Scientist: The surface this antibody Fv covers on the addiction module toxin RelE combines strands rich in hydrophobic side chains with helices bearing several charged ones.

The target sequence is: MSLPVFFLPEAETDLRDAQAWYDSRAFGLGDRFFAAVDGTVMRIGESPLQFPLVHTNSRRALVRRFPYALYFRVEAAAVFMIACAHTSRDPSRWQSRT

The starting design is: VH: QVQLQESGPGLVKPSETLSLTCTVSGFSVSDYFWHWVRQAPGKGLEWLGVILDDGRTFYNTPFTSRLTISVDTSKNQFSLKLSSVTAADTAVYYCARQYGHYLDHWGQGTLVTVSS VL: EIVLTQSPDFQSVTPKEKVTITCRASQSVNRNIHWYQQKPDQSPKLLIKHASTLESGIPSRFSGSGSGTDFTLTINSLEAEDAATYYCQQSRSILSTFGQGTKLEIK

Colleague: Every structure and binding effect here is computed, and none is measured. Binder residues are marked heavy or light, and numbering runs sequentially along each chain rather than by an antibody scheme. Each mutant is compared with the template, the best design so far.

Scientist: Is the heavy F33W mutant a stronger binder than the starting design?

Colleague: Yes, it is predicted to be stronger, and it becomes the template. In CDR-H1, heavy Phe33 rests on target Ala77 and Phe80, while tryptophan reaches target Phe6, Ala78 and Phe80. The larger ring probably covers this hydrophobic patch better, although heavy His101 loses a hydrogen bond to the target backbone.

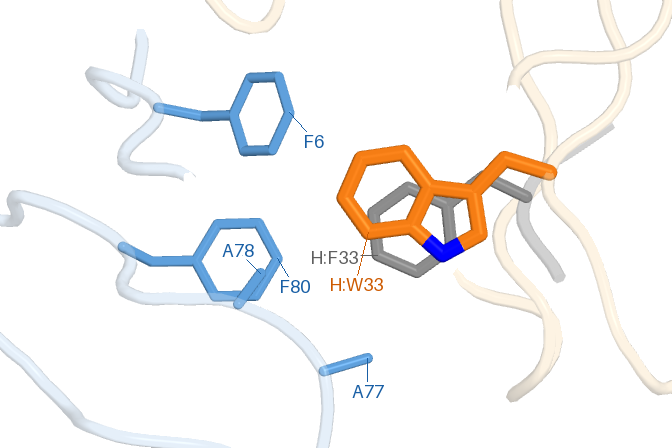
Heavy F33W, with the old side chain gray, the new one orange, and target Phe6, Ala77, Ala78 and Phe80 blue. Dashes in these pictures mark polar contacts in a single prediction; the text follows the consensus of the predictions, so the two can differ.

Scientist: Where does heavy R56K with light S93D belong: stronger binder, weaker binder, or no change?

Colleague: A far weaker binder, by prediction. In the template, heavy Arg56 forms a salt bridge with target Glu75, and light Ser93 touches target Glu12. Lysine may weaken that bridge and aspartate may repel Glu12, but the mutant cannot be placed reliably, so both ideas are conjecture.

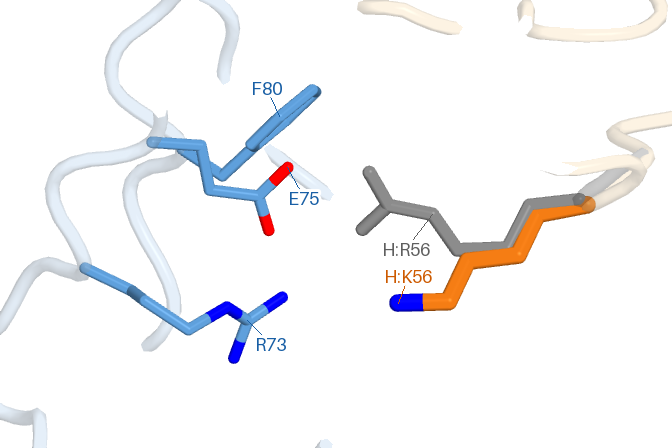
Heavy R56K, overlaid on the template's pose, with target Arg73, Glu75 and Phe80.

Scientist: Will heavy D54F with light S93Q let the binder engage the target more strongly?

Colleague: No, far less strongly in the model. Heavy Phe54 removes a negative charge near target Glu75 and meets target Phe80, while light Gln93 still touches target Glu12. However, heavy Arg56 loses its salt bridge and light Ile94 leaves target Pro9, which may outweigh the new packing.

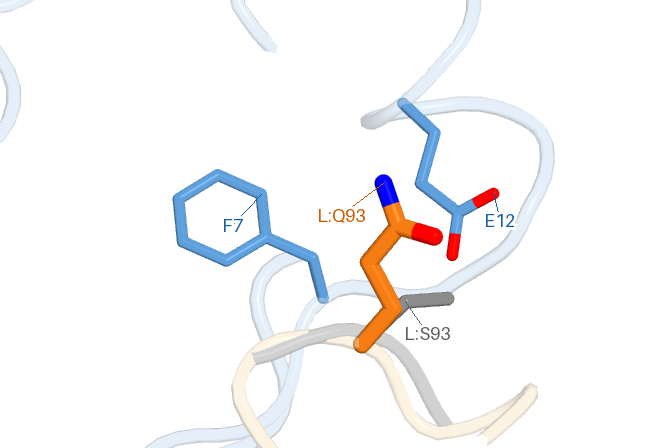
Light S93Q with target Phe7 and Glu12.

Scientist: What is the binding consequence of heavy D53N and G100D with light R92F?

Colleague: Enhanced predicted binding, so all three enter the template. In CDR-L3, light Phe92 gives up arginine's salt bridge with target Glu12, keeps the backbone hydrogen bond and packing with target Phe7, and adds Leu15 and Phe34. That nonpolar cluster plausibly suits a ring. Light Gln27 and Ser93 also gain hydrogen bonds to target Arg16 and Glu12, respectively. Heavy Asn53 makes no lasting contact and heavy Asp100 only grazes the target, but the credit cannot be divided.

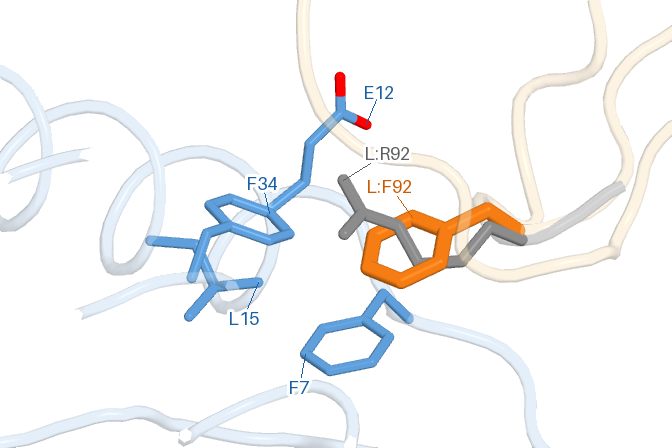
Light R92F with target Phe7, Glu12, Leu15 and Phe34.

Scientist: Does heavy R56K with light Q27W make a stronger binder than the template?

Colleague: No, a far weaker one is predicted. Light Trp27 exchanges a hydrogen bond to target Arg16 for packing against Leu15, Arg16 and Phe34. Heavy Lys56 loses the bridge to target Glu75 yet stays near the positive Arg73, so it may keep a repulsion without the compensating attraction.

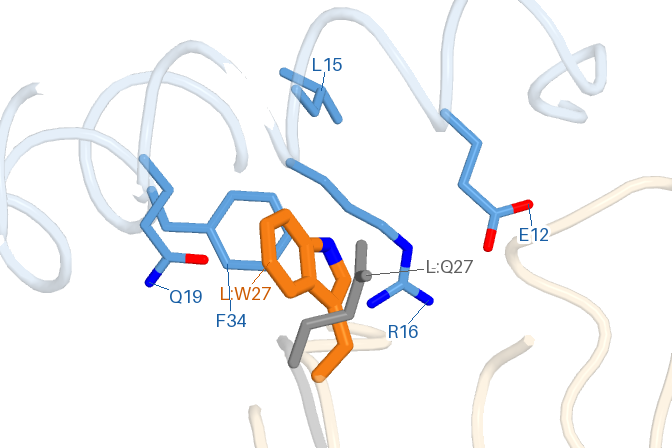
Light Q27W with target Leu15, Arg16 and Phe34.

Scientist: And heavy R56H alone: stronger, weaker, or no change?

Colleague: Weaker, the prediction says. Histidine is shorter and mostly neutral, and it holds no steady contact from this CDR-H2 position. This single mutation suggests that arginine's reach to target Glu75 matters.

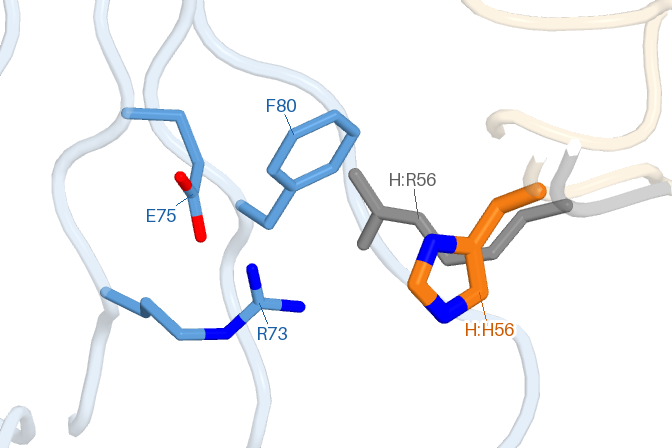
Heavy R56H with target Arg73, Glu75 and Phe80.

Scientist: Will light Q27L, S91F and F92Y make the binder hold on more strongly?

Colleague: No, about as strongly in the model, so the template stays. Light Leu27 trades its hydrogen bond for packing on target Leu15, Arg16 and Phe34, and light Phe91 settles against target Phe6. Light Tyr92 keeps target Phe7 and Leu15 but loses Phe34. Some hydrogen bonds appear elsewhere, and the gains and losses may simply cancel.

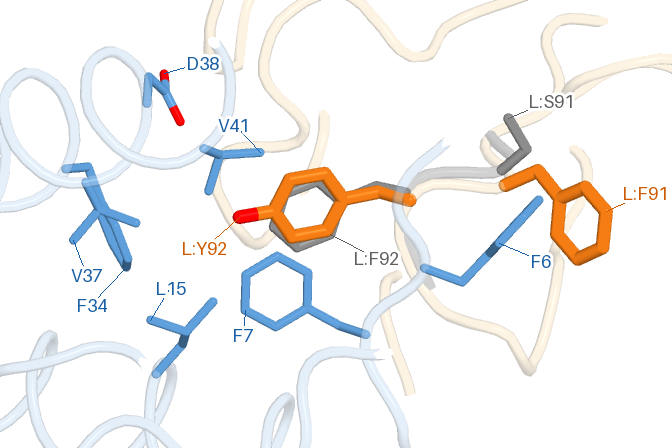
Light F92Y and S91F with target Phe6, Phe7, Leu15 and Phe34.

Scientist: How would you summarise the effect of heavy H101N with light F92R?

Colleague: Reduced binding is expected. In CDR-H3, heavy Asn101 keeps target Phe6 but no longer reaches Pro4. Light Arg92 holds target Phe7 but loses Leu15 and Phe34, and light Gln27 loses its bond to target Arg16. Both mutations remove a ring, and the thinner packing probably costs affinity.

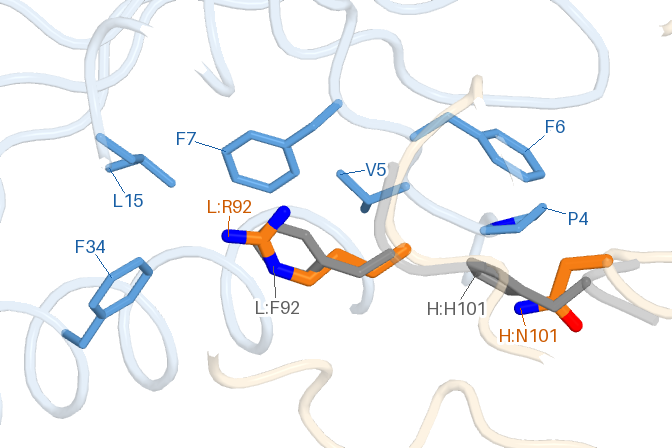
Light F92R and heavy H101N with target Pro4, Phe6, Phe7, Leu15 and Phe34.

Scientist: Is the mutant with light S28Y and N30K a stronger binder?

Colleague: No, it is computed to be weaker. In CDR-L1, light Tyr28 stays on target Phe34 but lacks serine's hydrogen bond to Asp38. Light Lys30 shifts from target Asp38 to Val41 and forms no salt bridge. These longer side chains seem poorly placed to engage the aspartate.

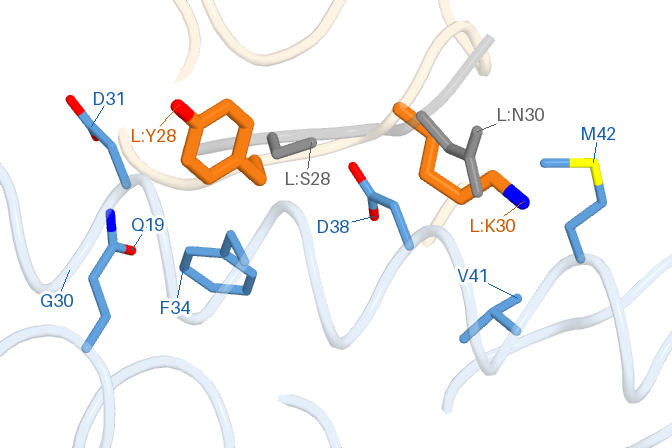
Light S28Y and N30K with target Phe34, Asp38 and Val41.

Scientist: Which bin takes light N30R with S93R: stronger, weaker, or no change?

Colleague: Far weaker, as predicted binding goes. The template has light Asn30 against target Asp38 and light Ser93 hydrogen-bonded to target Glu12. Arginines would complement those charges but may be too bulky. With no dependable model of this complex, the cause remains open.

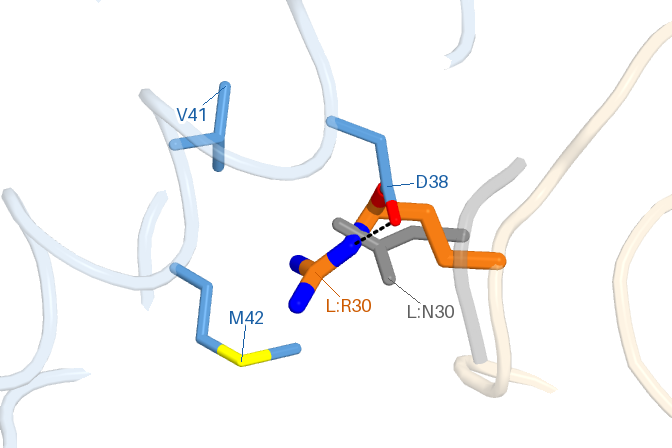
Light N30R with target Asp38, Val41 and Met42.

Scientist: Will heavy R56K and F58Y with light I94P engage the target more strongly?

Colleague: No, far less strongly, by computation. Light Ile94 makes a backbone hydrogen bond with target Phe7, and proline, which has no amide hydrogen, loses it along with the contact to Pro9. Heavy Tyr58 keeps target Pro9 but loses Leu8, and heavy Lys56 again misses target Glu75. Any of these could contribute.

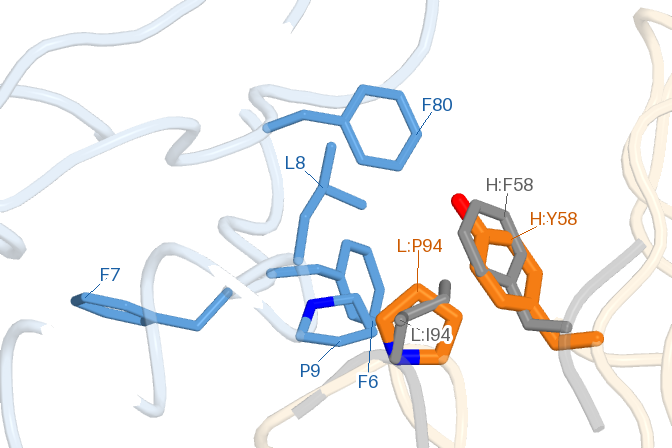
Light I94P and heavy F58Y with target Phe6, Phe7, Leu8 and Pro9.

Scientist: What do light N30A, S91Y and L95M do to binding?

Colleague: They reduce it in the prediction. Light Ala30 moves from target Asp38 to Phe34, and light Ser28 loses its bond to Asp38. Light Met95 only brushes target Pro9, where leucine sits firmly. Light Tyr91 gains packing on target Phe6, apparently too little to compensate.

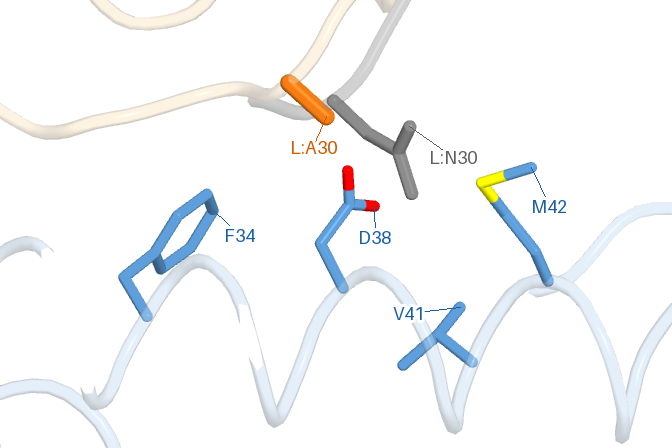
Light N30A with target Phe34, Asp38, Val41 and Met42.

Scientist: Do heavy W33F and H101N with light F92R give a stronger binder?

Colleague: No, a far weaker one in the model. Heavy Phe33 loses target Phe6 and Ala78, heavy Asn101 loses target Pro4, and light Arg92 loses target Leu15 and Phe34, though it bridges to Glu12. The drop exceeds that from the latter two mutations alone, which again supports tryptophan at heavy 33.

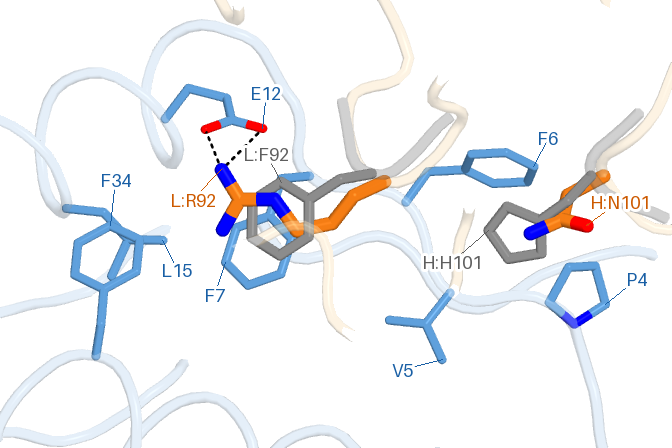
Light F92R and heavy H101N with target Pro4, Phe6, Phe7, Glu12, Leu15 and Phe34.

Scientist: How would you sort heavy R56K with light Q27R: stronger, weaker, or no change?

Colleague: As a predicted weaker binder. Light Arg27 swaps the hydrogen bond to target Arg16 for a salt bridge with Glu12. Heavy Lys56 loses target Glu75 and merely skims Thr98. The new bridge apparently does not make up for what is lost.

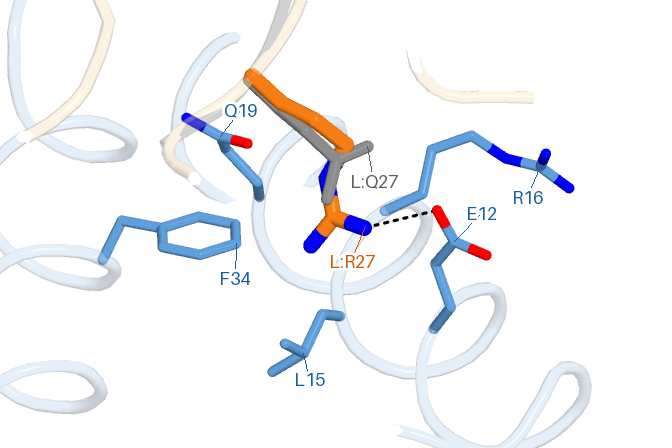
Light Q27R with target Glu12, Leu15 and Arg16.

Scientist: Will heavy D54N with light N30S let the binder engage more strongly?

Colleague: Yes, more strongly by prediction, and this becomes the template. Heavy Asn54 turns a likely repulsion from target Glu75 into a hydrogen bond and touches target Ala76, which heavy Trp33, Leu52 and Asn53 now also engage. Light Ser30 meets target Phe34 and takes over the hydrogen bond to Asp38 from light Ser28. Both mutations pair a neutral donor with an acid, and either or both may account for the gain.

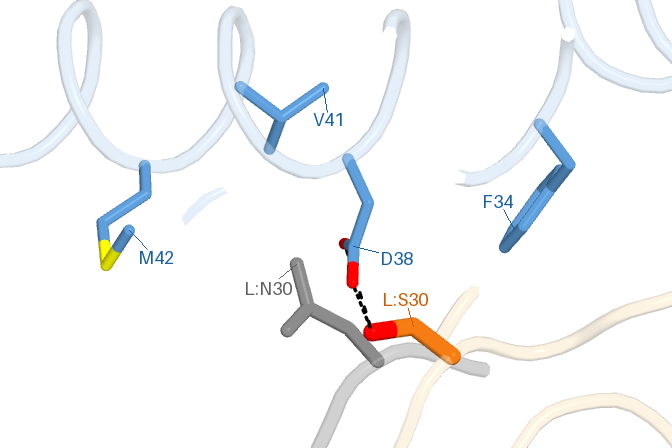
Light N30S with target Phe34, Asp38, Val41 and Met42.

Scientist: What is the consequence of heavy L52I for binding?

Colleague: Predicted binding is essentially unaltered, so leucine stays. Both isomers lie against target Ala76 and Phe80, suggesting that either shape fits. Heavy Trp33 loses its hydrogen bond to the backbone of target Ala76, at little apparent cost.

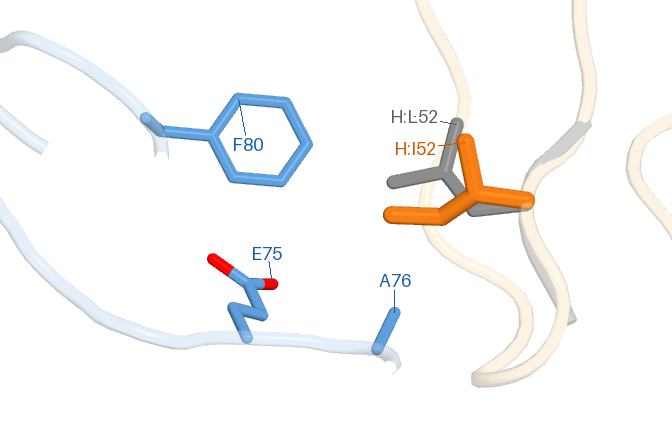
Heavy L52I with target Glu75, Ala76 and Phe80.

Scientist: Which design is best overall?

Colleague: The one carrying heavy F33W, D53N, D54N and G100D with light N30S and R92F. It is predicted to bind far better than the start, and its interface is modelled with confidence.

Its sequence is: VH: QVQLQESGPGLVKPSETLSLTCTVSGFSVSDYWWHWVRQAPGKGLEWLGVILNNGRTFYNTPFTSRLTISVDTSKNQFSLKLSSVTAADTAVYYCARQYDHYLDHWGQGTLVTVSS VL: EIVLTQSPDFQSVTPKEKVTITCRASQSVSRNIHWYQQKPDQSPKLLIKHASTLESGIPSRFSGSGSGTDFTLTINSLEAEDAATYYCQQSFSILSTFGQGTKLEIK

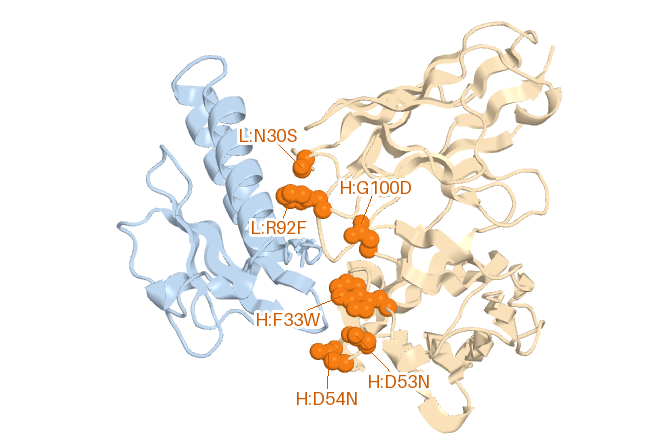
The whole final complex, with the target pale blue, the binder pale orange, and side chains that differ from the start as orange spheres.

Scientist: So what does this target want from a binder?

Colleague: The predictions favor aromatic rings on its hydrophobic patches: heavy Trp33 over target Phe6, Ala78 and Phe80, heavy His101 on target Pro4 and Phe6, and light Phe92 among target Phe7, Leu15 and Phe34. Light Phe92 and Ile94 also pair their backbones with target Phe7, while heavy 52 accepts leucine or isoleucine.

Around the target's acids, they favor heavy Arg56 and a neutral heavy Asn54 at Glu75, and small hydrogen-bonding serines at light 30 and 93 for Asp38 and Glu12. They disfavor replacing heavy Arg56, putting proline at light 94, and placing long side chains at light 28, 30 or 93, even with a complementary charge. Only heavy 33, 52 and 56 are mutated singly, so the other preferences are inferred from combinations.